Student: The target is the CRISPR-associated endonuclease Cas2 from Nitrosopumilus sp.

Target sequence: MGQVSFFEINLSYKDINQILDDLYSNIEKTNNNKIKNIYKILDTSKDAISSSLSPSSLSQSSLSQSSPPKTSTKIKLRHDQWIKIIECCQSNEYITELLESKINFLKKYKQKAIN

Starting antibody Fv, numbered sequentially along each chain: VH: EVQLVESGGGLVQPGGSLRLSCAASGFTYGSPHFHWVRQAPGKGLEWVGLINTNSGLTIYDPKFQDRATISADNSKNTAYLQMNSLRAEDTAVYYCARRQTTRLEYWGQGTLVTVSS VL: DIQMTQSPSSLSASVGDRVTITCRASRDIDDILNWYQQKPGKAPKVLIYYADRLKEGVPSRFSGSGSGTDYTLTISSLQPEDFATYYCLQDYGSRGTFGQGTKVEIK

The two are predicted to dock like this:
């Protein structure tokens, strides 16, 4: 049975941008279509953070007491896509440790839930 | 080999409009983020806004929100800036820049817009 | 709306001097801050990104530091080609704001 499991990882604006930096550098070197697809998903998902900073949430006058803008967003990708990101980000120890830790936790959780 | 070329500058009367183009060429992979930045003579840099050509999202500095429109034509690898209701203080060199991740790494040489009677 | 306060607005220095330029954001920008150099008649070029990462090909005498709201560009030993105007740019949430610039002039 094919593995269709997705992992949702909550990432900050800074973390997403650091990942995008390393993906872009890889795309420039390899022109890899799988990495381009991952880049597009992350770049588009980042818009949720940017949109939450709209004038109604940032610059509206007396109504600025609404919910604070988003600082992070959930990124949903397949396990193999997350592994590809880690491979592209190997020189960024912070990002690789962050992602490996979150993925290992999710794998243990999903394995216990299934079995 | 990588280039961004702005065009469409020139003399404009107060109350008029500008429409600038930024044509990108020579990129192996086109970053989806085009930014517009301007600089009045003898003054600092001023961020105008951006378009994310993957998503279509546009973001503007509030100073320009009501009179600026940024758009793109992906088939031409070109971004545009439209500004209306021009005033003398809009006289500036207008740059386009392409964001590589979190930095504006590639810049055009700029196009001068002069707003004068 | 995030405001950037850059200081000083200008400074005079000699070749070999250590130069420090600061930017302060009106809120935490989580290190989404870049430093640019601009020479007259030229487009800006990036020196530092993510507050402290040196762009490839930029001399190691340039360094960046800071976090949160306070950020610093340092030139450890000023060279003749470093006389230029320097800008910080914050880009948190894809909403850019430049500092007003620091003109570094020869003494």
């Amino acid at each position: 049975m094919g593995q269709v499991s997705f992992f949702e990882i909550n990432l900050s604006y800074k973390d997403i941008n650091q990942i995008l930096d390393d993906l872009y550098s890889n795309i420039e070197k390899t022109n890899n279509n799988k990495i381009k697809n991952i880049y597009k998903i992350l770049d588009t998902s980042k818009d949720a953070i940017s949109s939450s900073l709209s004038p109604s949430s940032l610059s509206q006058s007396s109504l600025s007491q609404s919910s604070p803008p988003k600082t992070s967003t959930k990124i949903k990708l397949r396990h193999d896509q997350w592994i590809k990101i880690i491979e592209c980000c190997q020189s960024n120890e912070y990002i690789t440790e962050l992602l490996e830790s979150k993925i290992n936790f999710l794998k243990k959780y999903k394995q216990k839930a299934i079995n | 080999e990588v280039q961004l070329v702005e065009s469409g500058g020139g003399l404009v009367q107060p109350g008029g409009s500008l429409r600038l183009s930024c044509a990108a060429s020579g990129f192996t992979y086109g970053s989806p983020h085009f930014h517009w930045v301007r600089q009045a003579p003898g003054k600092g840099l001023e961020w105008v806004g951006l378009i994310n050509t993957n998503s279509g999202l546009t973001i503007y500095d509030p100073k320009f929100q009501d009179r600026a429109t940024i758009s793109a034509d992906n088939s031409k690898n070109t971004a545009y800036l439209q500004m209306n209701s021009l005033r003398a203080e809009d006289t500036a060199v207008y740059y386009c820049a392409r964001r590589q991740t979190t930095r504006l790494e590639y810049w055009g040489q700029g196009t001068l817009v002069t707003v004068s009677s | 709306d995030i405001q950037m306060t850059q200081s000083p607005s200008s400074l005079s220095a000699s070749v070999g001097d250590r130069v420090t330029i600061t930017c302060r954001a009106s809120r935490d920008i989580d290190d989404i801050l870049n430093w640019y150099q601009q020479k007259p008649g030229k487009a800006p070029k990036v020196l530092i990104y993510y507050a402290d990462r040196l762009k490839e090909g930029v001399p190691s005498r340039f360094s960046g530091s800071g976090s949160g709201t306070d950020y610093t560009l340092t030139i450890s030993s000023l060279q003749p080609e470093d006389f230029a105007t320097y800008y910080c740019l914050q880009d948190y949430g894809s909403r850019g704001t430049f500092g007003q610039g620091t003109k570094v002039e020869i003494k």

All structures and outcomes here are computed, not measured. What does heavy L57P do in the first round?

Tutor: It is predicted to bind far more weakly, so the starting design stays the parent. In CDR-H2, L57 rests against target D47, a contact proline loses. Hydrogen bonds from heavy N54 to target D43 and heavy S55 to target D47 also go, suggesting that proline's rigid backbone disturbs the loop.

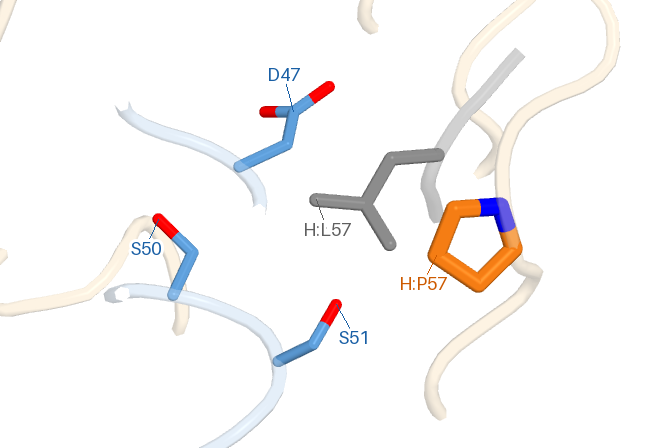
Heavy L57P near target D47, S50 and S51, with the old side chain gray, the new one orange and target residues blue. These views use one predicted model apiece and draw its polar contacts as dashes; only those that persist from model to model count as bonds in the text.

Student: What about heavy L104R?

Tutor: That is a better predicted binder and becomes the parent. The CDR-H3 leucine has no lasting target contact. Arginine lies against target Y24, hydrogen-bonds to S25 and forms a salt bridge with E28, so its length and positive charge appear to suit this helix.

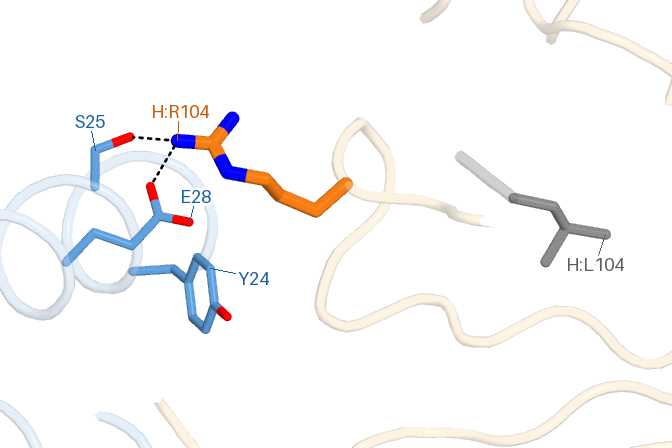
Heavy L104R with target Y24, S25 and E28, the old binder overlaid on the new pose.

Student: And light D30Q?

Tutor: Predicted binding is about the same, so the parent stands. In CDR-L1, aspartate sits against target K14, whereas glutamine hydrogen-bonds to the backbone of K14 and T71, apparently an even trade.

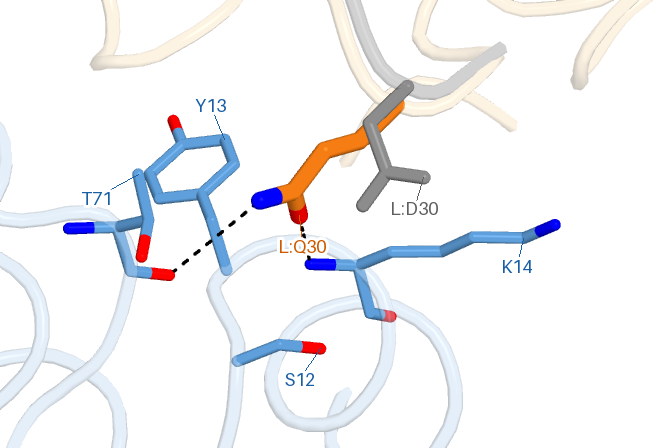
Light D30Q beside target K14 and T71.

Student: How does heavy T101D fare?

Tutor: It is predicted to bind about as tightly, and is not kept. Threonine touches target L20 and hydrogen-bonds to D21; aspartate instead forms a salt bridge with K46. Light Y50 also loses its bond to target D21, so gains and losses may cancel.

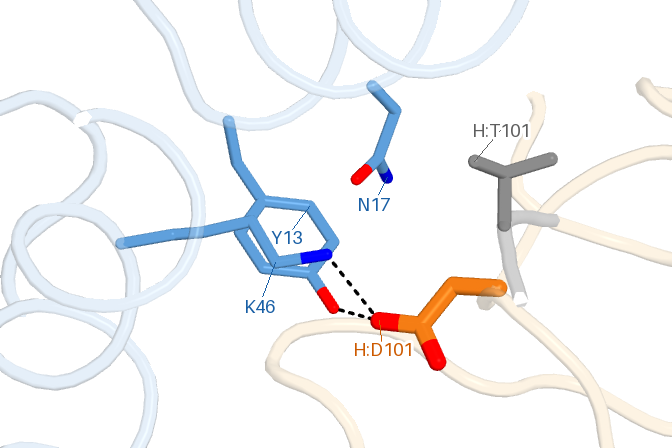
Heavy T101D with target Y13, N17 and K46, the old binder overlaid on the new pose.

Student: What does heavy L57P do in the parent carrying heavy R104?

Tutor: It again gives a poorer predicted binder and is dropped. Proline only grazes target D47, where leucine fits closely, and heavy N52 loses its hydrogen bond to that aspartate.

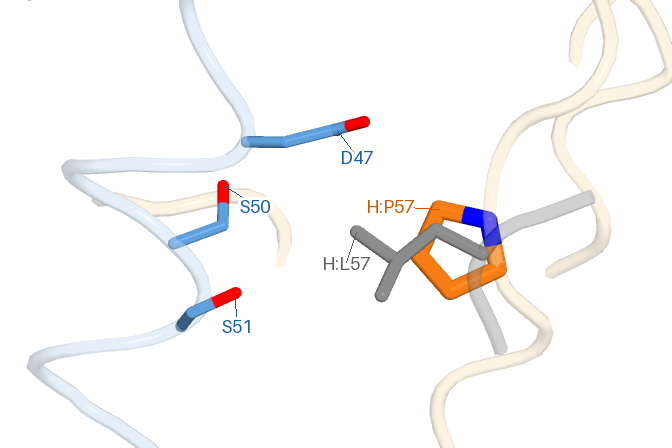
Heavy L57P near target D47, S50 and S51.

Student: Next, heavy N52R with light R95Q?

Tutor: The pair is predicted to bind more weakly, so neither stays. Heavy N52 hydrogen-bonds to target D43 and D47. Arginine forms a salt bridge with D47 and reaches Y13, K46 and S50, but gives up D43. Light Q95 trades arginine's bonds to the target backbone at S50 and L53 for contact with P55. Either substitution could be responsible.

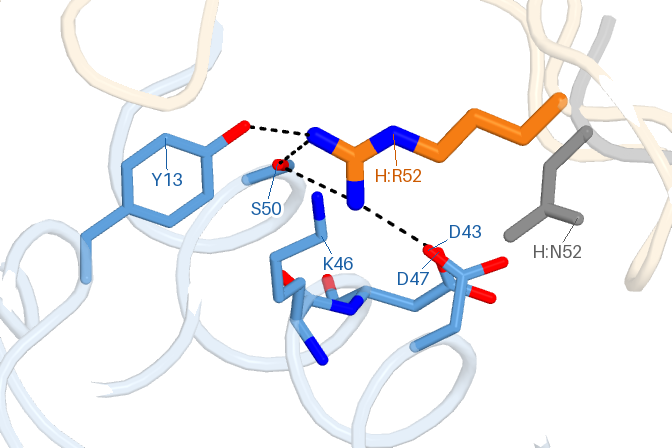
Heavy N52R among target Y13, D43, K46, D47 and S50.

Student: What about light Y50Q and G93N?

Tutor: This is a poorer predicted binder, and the parent remains. In CDR-L2, Y50 lies along target N17 and Q18 and hydrogen-bonds to D21, while glutamine touches only K14. In CDR-L3, N93 loses glycine's backbone bond to target S50. Losing the broad aromatic ring plausibly hurts, though the effects are not separated.

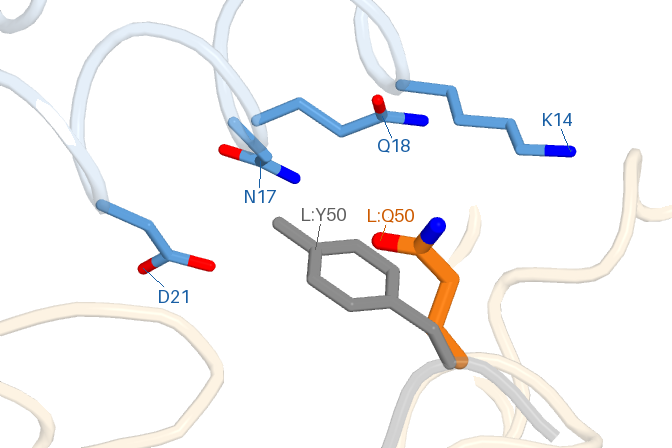
Light Y50Q beside target K14, N17, Q18 and D21.

Student: And light D30I with G93R?

Tutor: Together they are predicted to bind more weakly and are discarded. Isoleucine scarcely reaches target K14. Arginine swaps the bond to target S50 for bonds to the backbone of I49 and K70, and lies against L53, which light Y92 no longer touches. It may be displacing a neighbor.

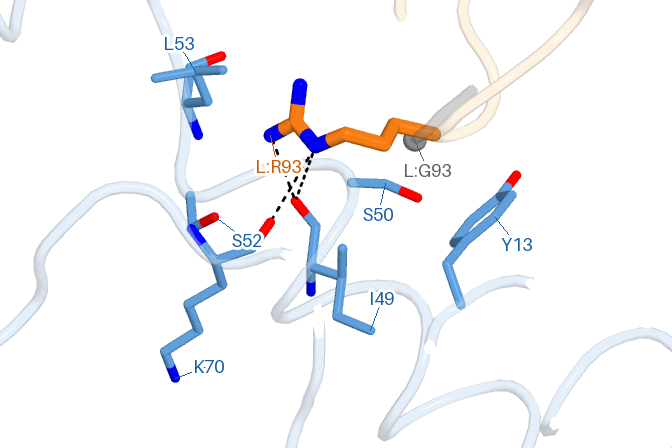
Light G93R near target I49, S50, L53 and K70.

Student: What does heavy R103K change?

Tutor: Little in predicted binding, so the parent is kept. Lysine leans on target D21 just as arginine does, with the same charge.

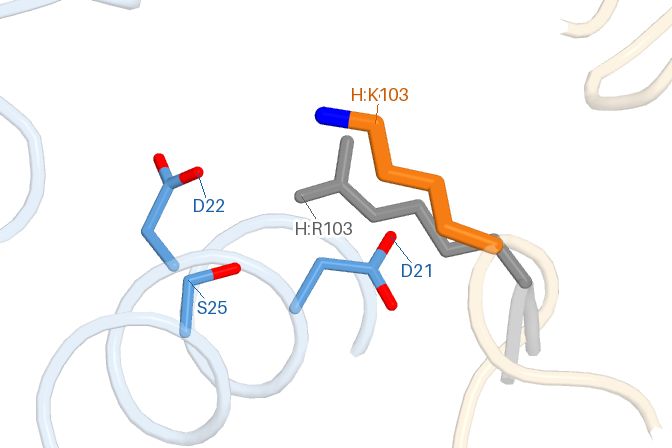
Heavy R103K near target D21, D22 and S25.

Student: How about heavy Y29R with R103P?

Tutor: The result is a poorer predicted binder, and both are dropped. In CDR-H1, Y29 nestles among target Y24, I27, K36 and Y39. Arginine bonds through its backbone to Y24 but otherwise meets only E28, while proline loses target D21. The lost ring is a plausible cause, but proline could also strain CDR-H3.

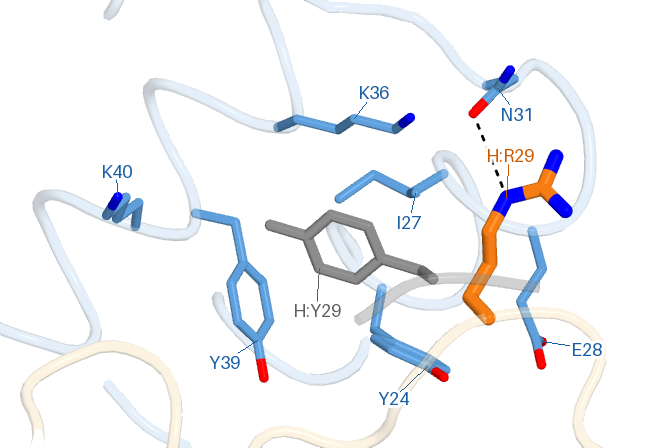
Heavy Y29R among target Y24, I27, E28, K36 and Y39.

Student: And heavy I59L with R103D?

Tutor: This design is predicted to bind more tightly and becomes the parent. Position 59 only brushes target S50 either way, and aspartate gives up arginine's contact with target D21, so their own contacts do not explain the gain. CDR-H3 seems to resettle: heavy Q100 and T101 gain interactions with target Y24, while heavy R104 leaves it.

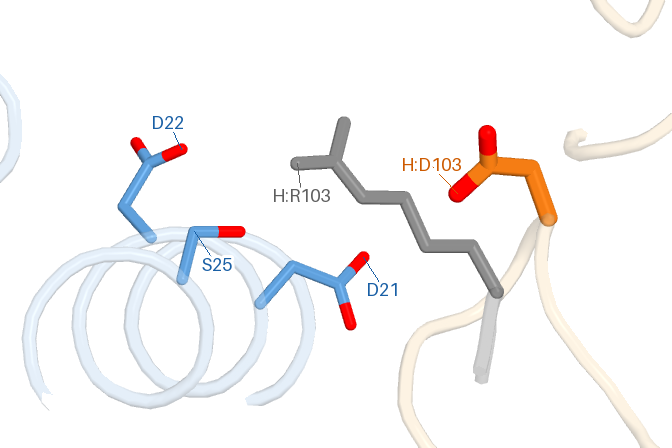
Heavy R103D near target D21, D22 and S25.

Student: What happens with light D30Y?

Tutor: It is predicted to bind more weakly and is not kept. Tyrosine contacts target T71 in place of K14. Since uncharged glutamine is tolerated here and still engages K14, leaving that residue may matter more than losing the charge.

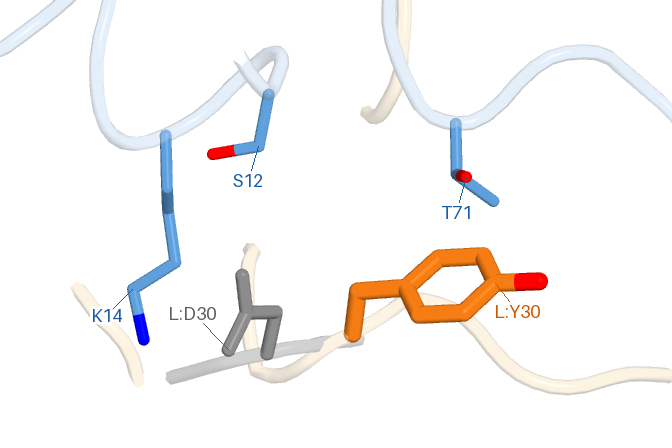
Light D30Y near target S12, K14 and T71.

Student: What about heavy T102Q with light G93L?

Tutor: They make a better predicted binder, the new parent. Glutamine keeps threonine's backbone bond to target D21, while its longer side chain bonds to N17 instead of D21. Leucine keeps glycine's backbone bond to target S50 and adds contact with Y13, L53 and T71, a largely hydrophobic patch that should suit it. Neither can take sole credit.

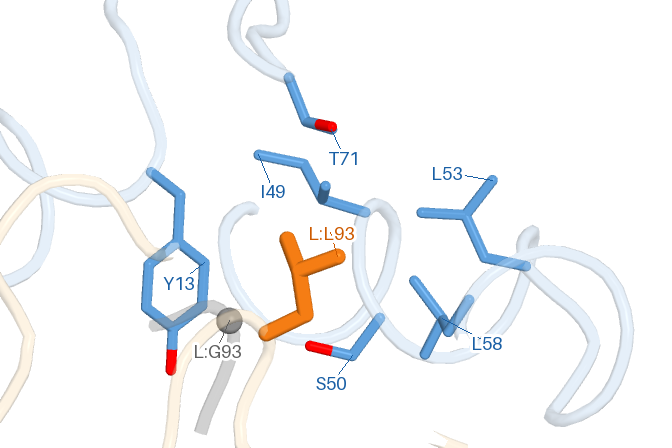
Light G93L among target Y13, S50, L53 and T71.

Student: Then heavy Y29H with light Y92E?

Tutor: That combination is a far poorer predicted binder, so the parent holds. Histidine retains target I27, K36 and the backbone bond to Y24, but no longer nestles against Y24. Glutamate hardly meets target Y13 or T71, both engaged by light Y92. Heavy H33 also loses its bond to target D43. Removing large rings from both chains probably loosens the fit.

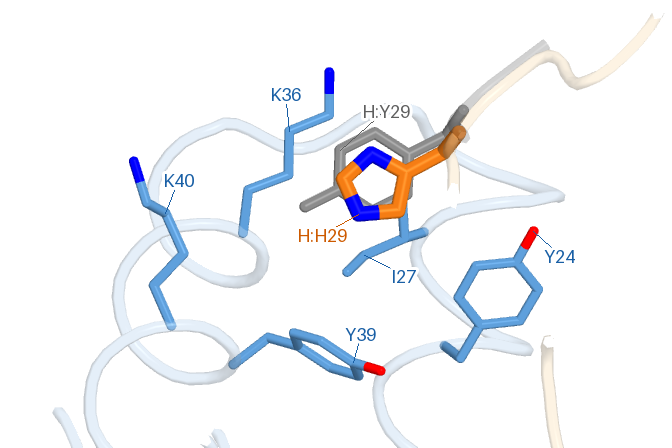
Heavy Y29H beside target Y24, I27 and K36.

Student: And heavy S55G with light I32R?

Tutor: These are predicted to bind much more weakly, and neither is retained. Glycine lacks serine's hydroxyl, losing the hydrogen bond to target D47 and most contact with T44. Arginine abandons isoleucine's contact with target K14, perhaps through charge repulsion. Heavy Q102 also loses its bonds to target N17 and D21.

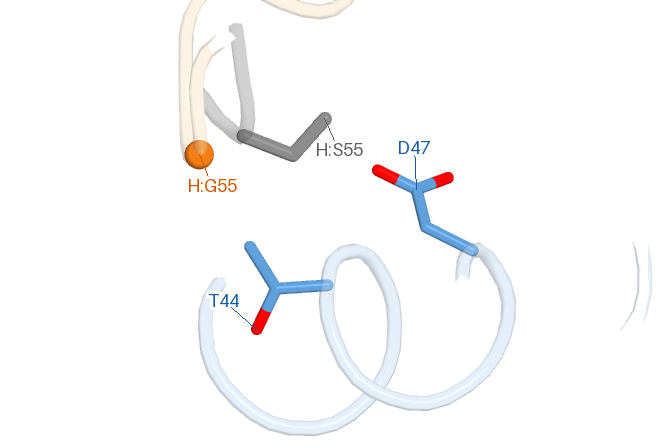
Heavy S55G beside target T44 and D47.

Student: How does light D28W do?

Tutor: Predicted binding is essentially unchanged, and so is the parent. Aspartate has no lasting contact. Tryptophan reaches P68 in a target loop, but light D31 loses its salt bridge with target K14, possibly offsetting that.

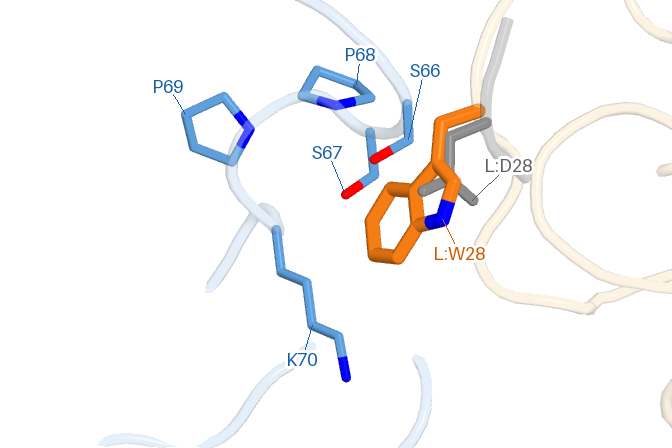
Light D28W near target S67, P68 and P69.

Student: And light D28N?

Tutor: It is neither a better nor a poorer predicted binder, and is not adopted. Like aspartate, asparagine stays clear of the target, so the position seems peripheral.

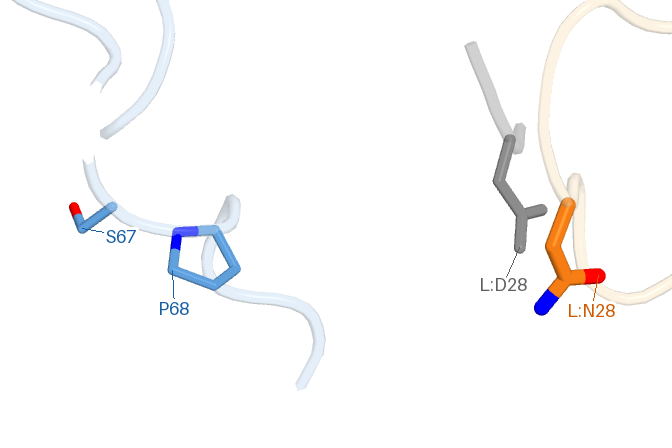
Light D28N near target S67 and P68.

Student: What about light L93N with S94R?

Tutor: The pair is predicted to bind more weakly, leaving the parent in place. Asparagine keeps target S50 and L53 but loses Y13 and T71. Arginine gives up serine's side-chain bond to target Y13 and forms salt bridges with D43 and D47, yet sits close to the positive K46. That repulsion, or the missing leucine, may outweigh the new bridges.

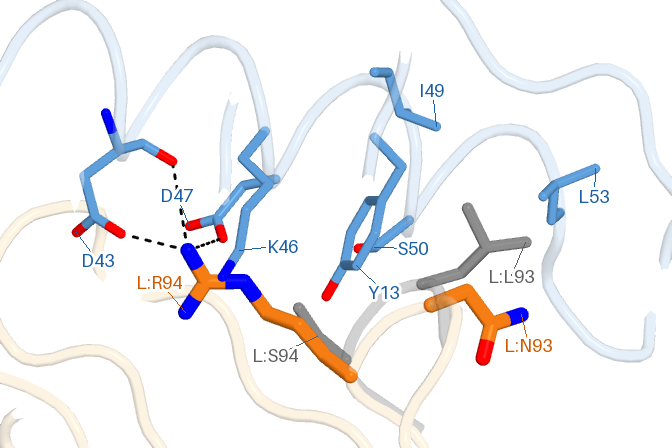
Light S94R and L93N among target Y13, D43, K46, D47, S50 and L53.

Student: Which design is best overall?

Tutor: The one carrying heavy I59L, T102Q, R103D and L104R with light G93L. It is a far better predicted binder than the start, with a confidently modelled interface.

Its sequence: VH: EVQLVESGGGLVQPGGSLRLSCAASGFTYGSPHFHWVRQAPGKGLEWVGLINTNSGLTLYDPKFQDRATISADNSKNTAYLQMNSLRAEDTAVYYCARRQTQDREYWGQGTLVTVSS VL: DIQMTQSPSSLSASVGDRVTITCRASRDIDDILNWYQQKPGKAPKVLIYYADRLKEGVPSRFSGSGSGTDYTLTISSLQPEDFATYYCLQDYLSRGTFGQGTKVEIK

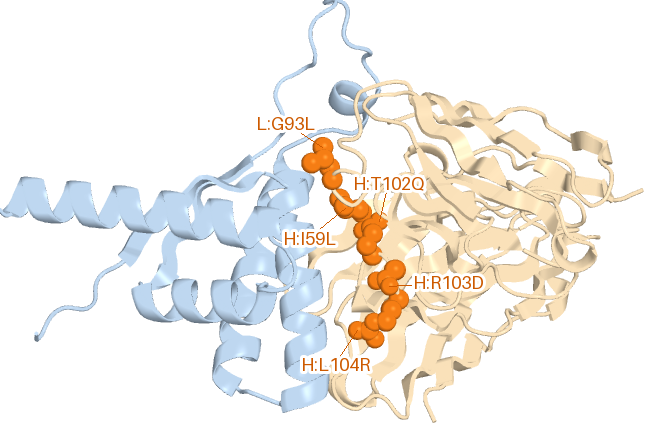
The final complex, target pale blue and binder pale orange, with side chains that differ from the start as orange spheres.

Student: So what does this target want from a binder?

Tutor: The predictions favor a long, positive side chain at heavy 104, reaching target S25 and E28, the only gain traced to a single substitution. They also favor leucine at heavy 57, within a loop whose small polar N52, N54 and S55 bond to target D43 and D47.

Evidence from paired substitutions is less certain. It supports tyrosines at heavy 29, light 50 and light 92, against target Y24, Q18 and Y13 respectively. It also supports glutamine at heavy 102 for target N17, and leucine at light 93 for target Y13 and L53. Light 28 appears tolerant, and heavy 103 need not be positive.

The predictions disfavor proline at heavy 57 and tyrosine at light 30, and suggest caution with arginine near target K14 or K46. A new salt bridge is not enough in these models when established contacts are lost along the way.